# A minibinder against the aromatic site of an NTF2 family protein

The most distinctive residue of this site was a phenylalanine on one of the target's helices, set among lysines and other phenylalanines, with a group of strands alongside. The target was a nuclear transport factor 2 family protein from Mucilaginibacter, and the binder was a 70-residue miniprotein. All structures and binding outcomes described here came from computation, and none was measured.

Target sequence: MRKTLYLFTVVALLAACKSGTPTSGSTAAKADSVVMPYKASYSSSFAISDNSKNEQAVLQSYKDWEDGKLGNAAAYFADTIAFDFSNGARHKMARDSFVKFSQKFRDSLSSSKIDMISVVNLHATDKNEDWVSVWYKQTDTHKDGKIDSSLYNDVNHMKGGKIDYWTSLRQALKPAK

Starting binder: EDYSKYTEEDLKKMDPEDIIFLIIKALSSDPSDPATRQFIYAAIKVLRENTDDEEARDFVEFAQIFFDDN

This is the structural model for those sequences.
Amino acid sequence: MRKTLYLFTVVALLAACKSGTPTSGSTAAKADSVVMPYKASYSSSFAISDNSKNEQAVLQSYKDWEDGKLGNAAAYFADTIAFDFSNGARHKMARDSFVKFSQKFRDSLSSSKIDMISVVNLHATDKNEDWVSVWYKQTDTHKDGKIDSSLYNDVNHMKGGKIDYWTSLRQALKPAK
Amino acid sequence: EDYSKYTEEDLKKMDPEDIIFLIIKALSSDPSDPATRQFIYAAIKVLRENTDDEEARDFVEFAQIFFDDN
Repeated sequence: MRKTLYLFTVVALLAACKSGTPTSGSTAAKADSVVMPYKASYSSSFAISDNSKNEQAVLQSYKDWEDGKLGNAAAYFADTIAFDFSNGARHKMARDSFVKFSQKFRDSLSSSKIDMISVVNLHATDKNEDWVSVWYKQTDTHKDGKIDSSLYNDVNHMKGGKIDYWTSLRQALKPAK
Repeated sequence: EDYSKYTEEDLKKMDPEDIIFLIIKALSSDPSDPATRQFIYAAIKVLRENTDDEEARDFVEFAQIFFDDN
């Protein structure tokens, strides 16, 4: 069983940002004459962030899941968390309840391996909000020896150095299941 | 574990903590298997309808999320 939540085709967007971001800011400013066919409802003003504490907090949450030891979750989760799963429903619960039950699920697996593919630390400059987006593969080995894998993209909203909201999209891999 | 052997009557006789444990085991095994899904559905329903235990109510919300996502 896998958990964690979702947002966008962020990898493709972020790759485009990375390839262009080191370019002079004055050059980017001069390109603002381009007419966009859409106005984003949240933000179109993202910058790559160097907030390594936010990035570390998010990555530690995956490492703790992989290690099967979720007892330090107060270090990276807010007291109350919200999340959206791939069915689009938003859920809200106390961190301690989420972690208690997540620990029980993790304990039911023989192992869970996280292969981190991409990590992007973002700042929405027009909202003054921080995000960390990750793309990873999760491979669970069950007690009966069965193995399943999925690709995930999670986008984590950061507040005060902690995750208070995230979304996750999952793509199940063959022959997982 | 053969989840098809559990009836709703069997589940109603169990302590909520034991039902929670079985739901976790079932969700962690093969939640797409029809017999397993039928068991999880019935077990969540029993917890939702037949217990006033606070941990069981919190767990029902948690378990429903993962059941629906599979």

That central target residue was Phe101, and the binder's Glu55, Asp58, Phe59 and Phe62, all on helix 4, lay against it. Further along helix 4, Ile65, Phe66 and Asp69 met the target's strands around Phe85. From binder helix 2, Ile24 and Leu27 touched target Phe105, and Glu17 paired with target Lys104. Each variant was built on and compared with the reference, the best design up to that point.

## The strand face and the helical face

I65M+D69R was predicted to bind about as well as the starting design. Met65 kept the isoleucine's contacts with target Phe83, Phe85 and His91 and also reached Phe98. Arg69 gave up the aspartate's hydrogen bond to target Ser86, but lay against Tyr152 and Trp166, hydrogen-bonded to Tyr136 and Ser168, and formed a salt bridge with Asp154. The binder shifted, however, and its Ile24 and Phe66 left target Phe105 and Phe85, respectively. Gains and losses may have cancelled, and the reference stayed.

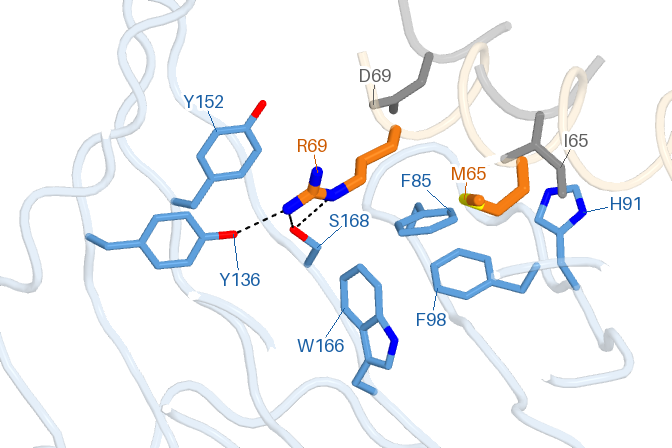
D69R and I65M near target Phe85, His91, Phe98 and Tyr152, with old side chains in gray, new ones in orange and target residues in blue. Only one of the repeated predictions is pictured each time, with dashes for its possible hydrogen bonds; the text goes by what most predictions agree on, which may be fewer bonds.

The predicted effect of I24V+F59Y was negative. Binder Ile24 had rested on target Lys104 and Phe105, and Phe59 on Phe101, but the variant could not be placed reliably on the target. Valine shortened one nonpolar contact while tyrosine brought a hydroxyl to the other. Either could have been responsible, and neither was kept.

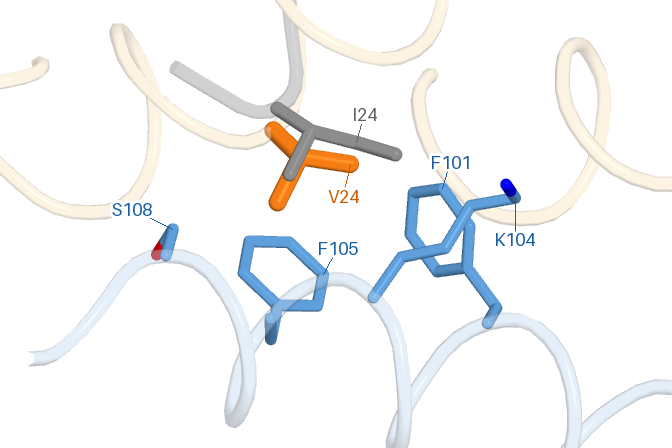
I24V, shown with target Phe101, Lys104, Phe105 and Ser108.

E17D+F62L was computed to be roughly neutral. The shorter Asp17 lost the salt bridge to target Lys104. Leu62 still covered target Met93, Phe98 and Phe101, though it no longer reached Phe105. Elsewhere, binder Glu61 gained a hydrogen bond to target His91, while Asp58 and Ile65 each lost some packing. An aliphatic side chain thus seemed tolerable at position 62 in this setting, but the reference was retained.

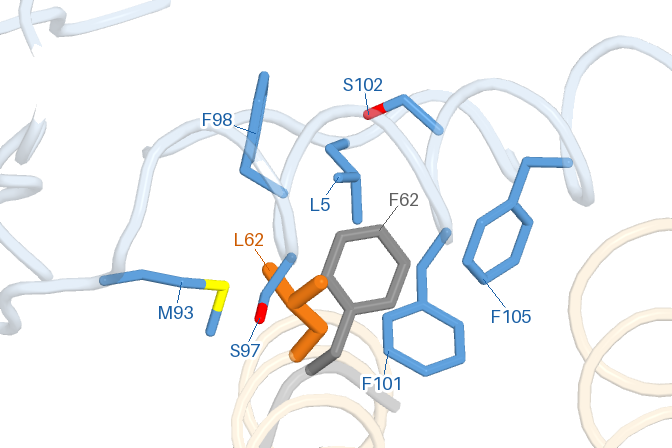
F62L among target Met93, Phe98, Phe101 and Phe105.

With P31N+D69F, predicted binding again hardly changed. Binder Pro31, in a loop, had made no stable contact, and Asn31 only grazed target Leu5. Phe69 lost the aspartate's contacts with target Phe85 and Ser86 and found no lasting partner. The binder settled differently, with its Phe66 moving from target Phe85 to Phe83 and Phe98. Offering a ring to an aromatic surface had not been enough to create a contact, and the edits were dropped.

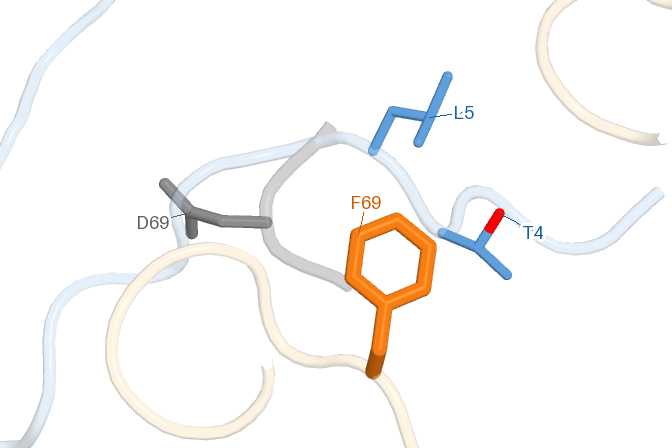
D69F near target Thr4 and Leu5, with the old binder laid onto the new pose.

I24L+F59R was predicted to bind worse, and the model gave no dependable arrangement of the complex. Leucine changed the branching of the side chain that had met target Lys104 and Phe105. Arginine replaced the ring on target Phe101 with a long cation, which the nearby Lys100 and Lys104 might have repelled. The two effects could not be separated, and the starting design remained the reference.

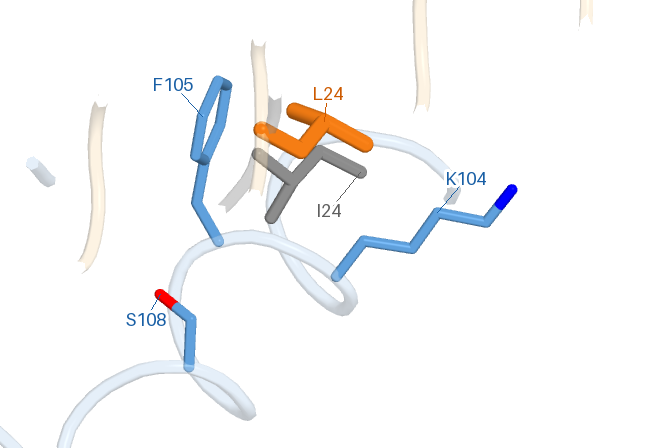
I24L beside target Lys104, Phe105 and Ser108.

## The packing around Phe101 and Phe105

For S28A+I65M+F66M, the predicted effect was positive. Ala28 lost the serine's hydrogen bond to target Ser108, kept a backbone hydrogen bond with His142, and packed against Phe105. Met66 also lay on Phe105, whereas Phe66 had touched Phe85, and Met65 again added Phe98 to its contacts. The pose shifted, and binder Glu61 gained a hydrogen bond to target His91. A methyl group and flexible methionines plausibly fitted well around the target's rigid rings, although no single edit could be credited. All three were carried into the new reference.

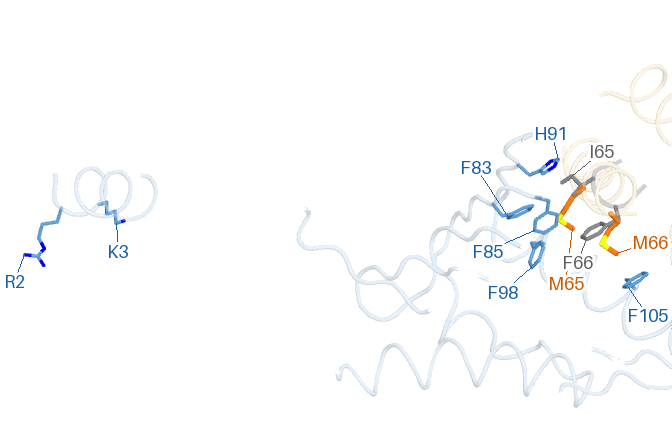
I65M and F66M with target Phe83, Phe85, His91, Phe98 and Phe105.

L27M+A28V+F62L was computed to be strongly unfavorable and was discarded. Binder Leu27 and Ala28 had both touched target Phe105, and Phe62 had sat against Phe98, Phe101 and Ser102. No trustworthy pose remained to show what became of these contacts. F62L had been tolerated earlier, which cast some suspicion on the helix 2 edits, such as a branched valine in alanine's place, but the binder's pose had changed since then.

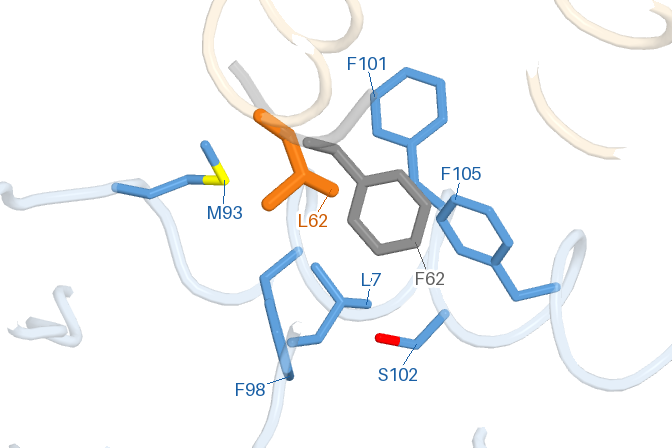
F62L with target Met93, Phe98, Phe101, Ser102 and Phe105.

The variant E55D+F59W was predicted to bind far worse. In the reference, binder Glu55 formed a salt bridge with target Lys100 and joined Phe59 in packing on Phe101. Aspartate may have been too short for those roles, or tryptophan too bulky beside Phe101. The docking was too uncertain to decide, and the reference held.

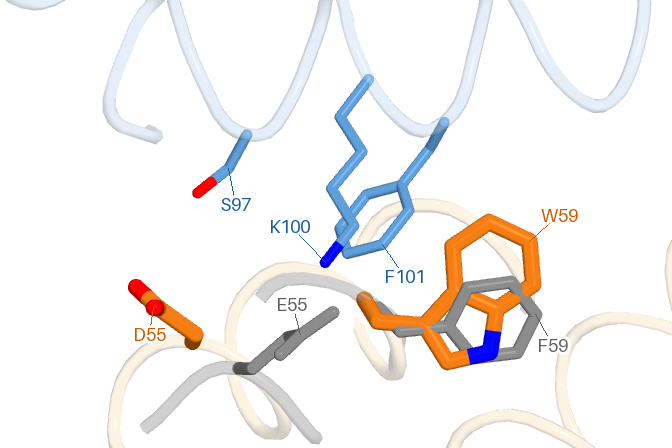
E55D and F59W next to target Ser97, Lys100 and Phe101.

A large negative effect was also predicted for A28L+E55G, which was set aside. Leucine added bulk where binder Ala28 lay close to target Phe105 and His142. Glycine removed the acid that paired with target Lys100 and may have loosened helix 4. Without a credible model of the complex, both explanations remained inferences.

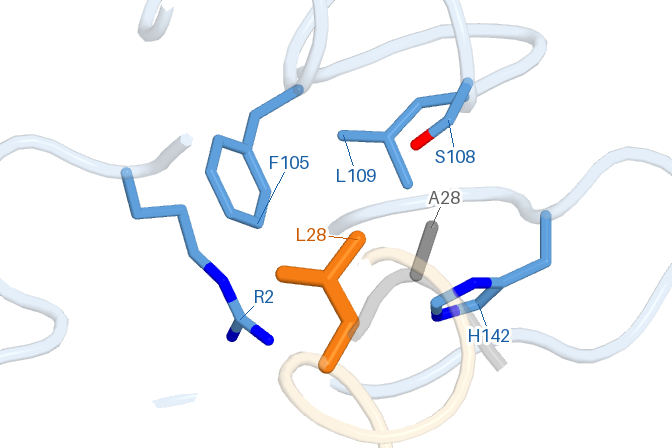
A28L near target Phe105, Ser108, Leu109 and His142.

F62L+M65L+D68L was computed to be unfavorable, and it too lacked a well-defined binding mode. Leucines replaced the binder's ring between target Phe98 and Phe101, the methionine spanning Phe83, Phe85, His91 and Phe98, and the aspartate hydrogen-bonded to loop residue Asn87. They may have preserved nonpolar character at the expense of shape and a polar contact. None was carried forward.

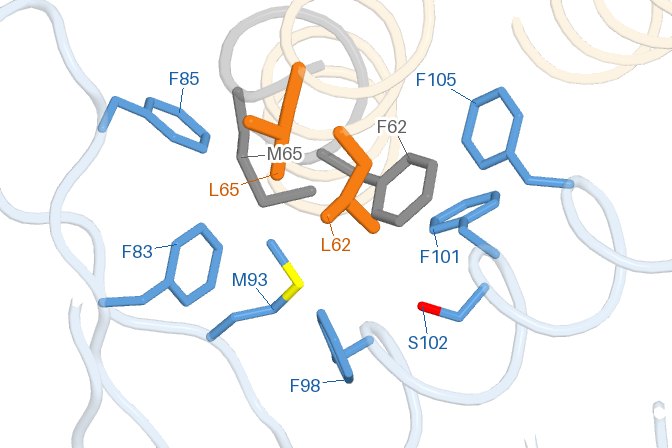
F62L and M65L among target Phe83, Phe85, Met93, Phe98 and Phe101.

## The rim around Arg170 and His91

D69R+N70Q had essentially no predicted effect. In this reference, binder Asp69 formed a salt bridge and a backbone hydrogen bond with target Arg170. Arg69 surrendered both, stayed on Phe85, and added packing on Tyr152 and Trp166 and a hydrogen bond to Tyr136. Gln70 made a backbone hydrogen bond with Arg170, which Asn70 had only brushed. The exchange appeared even, so the reference was unchanged.

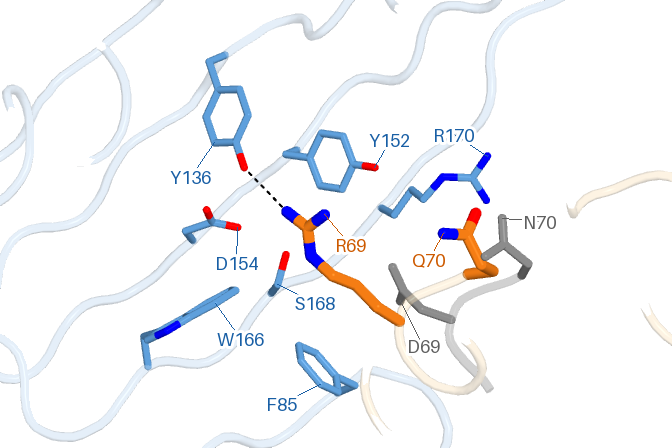
D69R and N70Q with target Phe85, Tyr136, Tyr152, Trp166 and Arg170.

S32R+D69R was predicted to bind better. Binder Ser32, in a loop, had no steady partner, whereas Arg32 formed a salt bridge with target Asp148 and packed against Arg170 despite their like charges. Arg69 again left Arg170 and lay on target Phe85 and Tyr152, a suitable surface for its flat guanidinium group. Binder Asp68 also gained a hydrogen bond to target His91. Both earlier variants containing D69R had been neutral, which suggested a role for Arg32, though it was never tried alone. Both edits entered the reference.

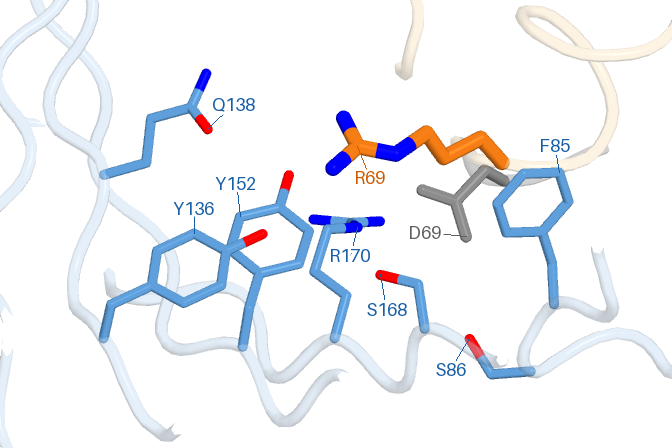
D69R near target Phe85, Ser86, Tyr152 and Arg170.

The predicted effect of E61L+D68A was strongly negative. Leu61 packed on target Phe85, His91 and Met93, where Glu61 had only skimmed Met93. Ala68, however, lost the aspartate's hydrogen bonds with target Asn87 and His91 and its packing on Ala89, leaving a faint touch on Ser86. Binder Ala28 also came away from target Ser108, and Arg32 from Arg170. The added nonpolar contact apparently could not make up for these losses, and the variant was rejected.

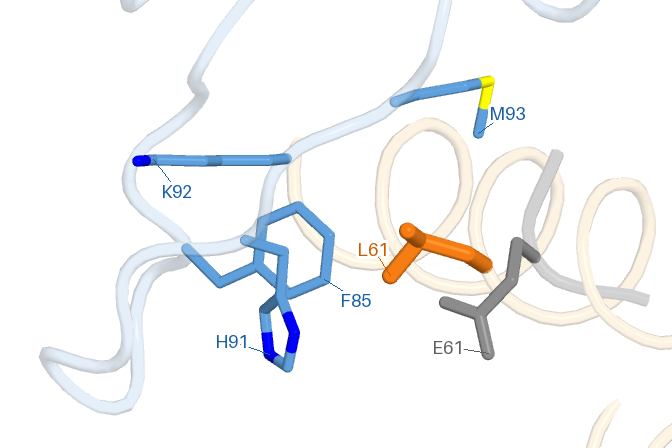
E61L against target Phe85, His91, Lys92 and Met93.

E61F+D68L was likewise predicted to bind much worse, this time with no convincing placement on the target. The same two binder acids gave way to larger hydrophobic side chains, and Leu68 could not have made the aspartate's side-chain hydrogen bond to target His91. The two variants together suggested that this rim preferred polar partners, without showing which position mattered more. The reference stood.

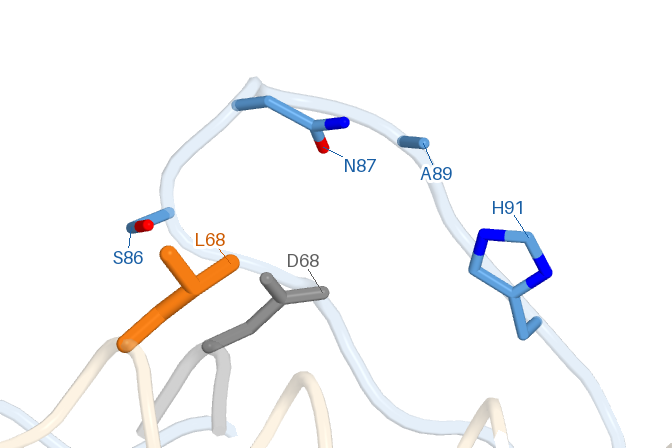
D68L beside target Ser86, Asn87, Ala89 and His91.

## The helical face at Phe101 and Lys104

F21D+F59A was computed to be strongly favorable and became the reference. Binder Phe21 had made no stable contact, while Asp21 formed a salt bridge with target Lys104. Ala59 still touched target Phe101, and binder Ile20 and Ile24 now packed on that ring as Glu55 and Asp58 left it. Binder Glu17 gained a salt bridge with target Lys100, and Arg32 stopped packing on Arg170. The smaller residue at 59 may have made room for helix 2 to close on Phe101. That reading fitted the poor results of variants with tyrosine, arginine or tryptophan there, but every edit at 59 came with another, and Asp21 may have contributed as much or more.

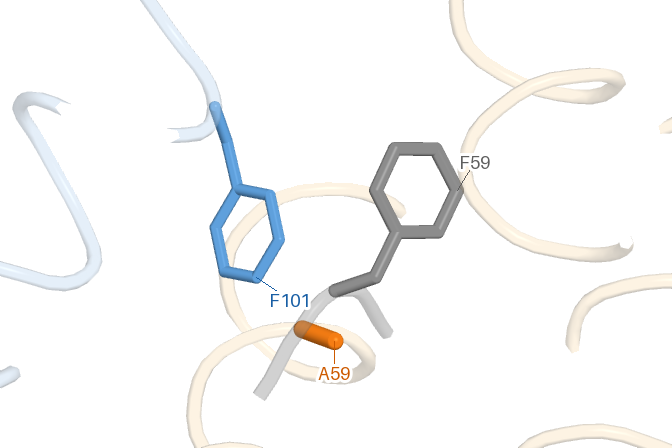
F59A next to target Phe101.

## The assembled interface

The best design overall carried F21D+S28A+S32R+F59A+I65M+F66M+D69R. It was predicted to bind far better than the starting design, with a confidently modelled interface.

Final binder: EDYSKYTEEDLKKMDPEDIIDLIIKALASDPRDPATRQFIYAAIKVLRENTDDEEARDAVEFAQMMFDRN

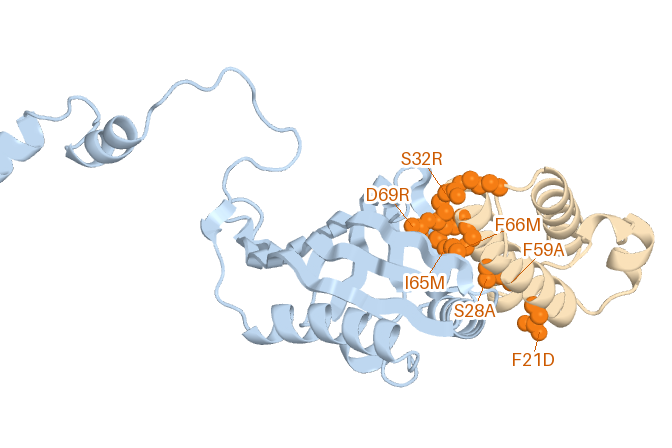
The whole final complex, with the target in pale blue, the binder in pale orange and side chains that differ from the start as orange spheres.

## What this target wanted from a binder

The predictions favored close nonpolar packing around target Phe101 and Phe105. Binder Ile20, Ile24, Ala59 and Phe62 surrounded Phe101, while Ile24, Leu27, Ala28 and Met66 covered Phe105. Small side chains suited positions 28 and 59, a ring at 62 also reached Met93 and Phe98, and a flexible methionine at 65 spanned Phe83, Phe85 and His91.

Around that core, the models favored acids. Binder Glu17 and Glu55 paired with target Lys100, Asp21 paired with Lys104, and Asp58 and Glu61 hydrogen-bonded to Ser97 and His91, respectively. Arginines at 32 and 69 were favored as a pair, but their role was less clear, since both ended near target Arg170 and the bridge to Asp148 did not persist.

The predictions argued against larger side chains at 28 and 59, replacing Ile24, shortening Glu55, and making the acids at 61 and 68 hydrophobic. Each of these cautions came from variants with several edits, so it applied more firmly to the combination than to any one position.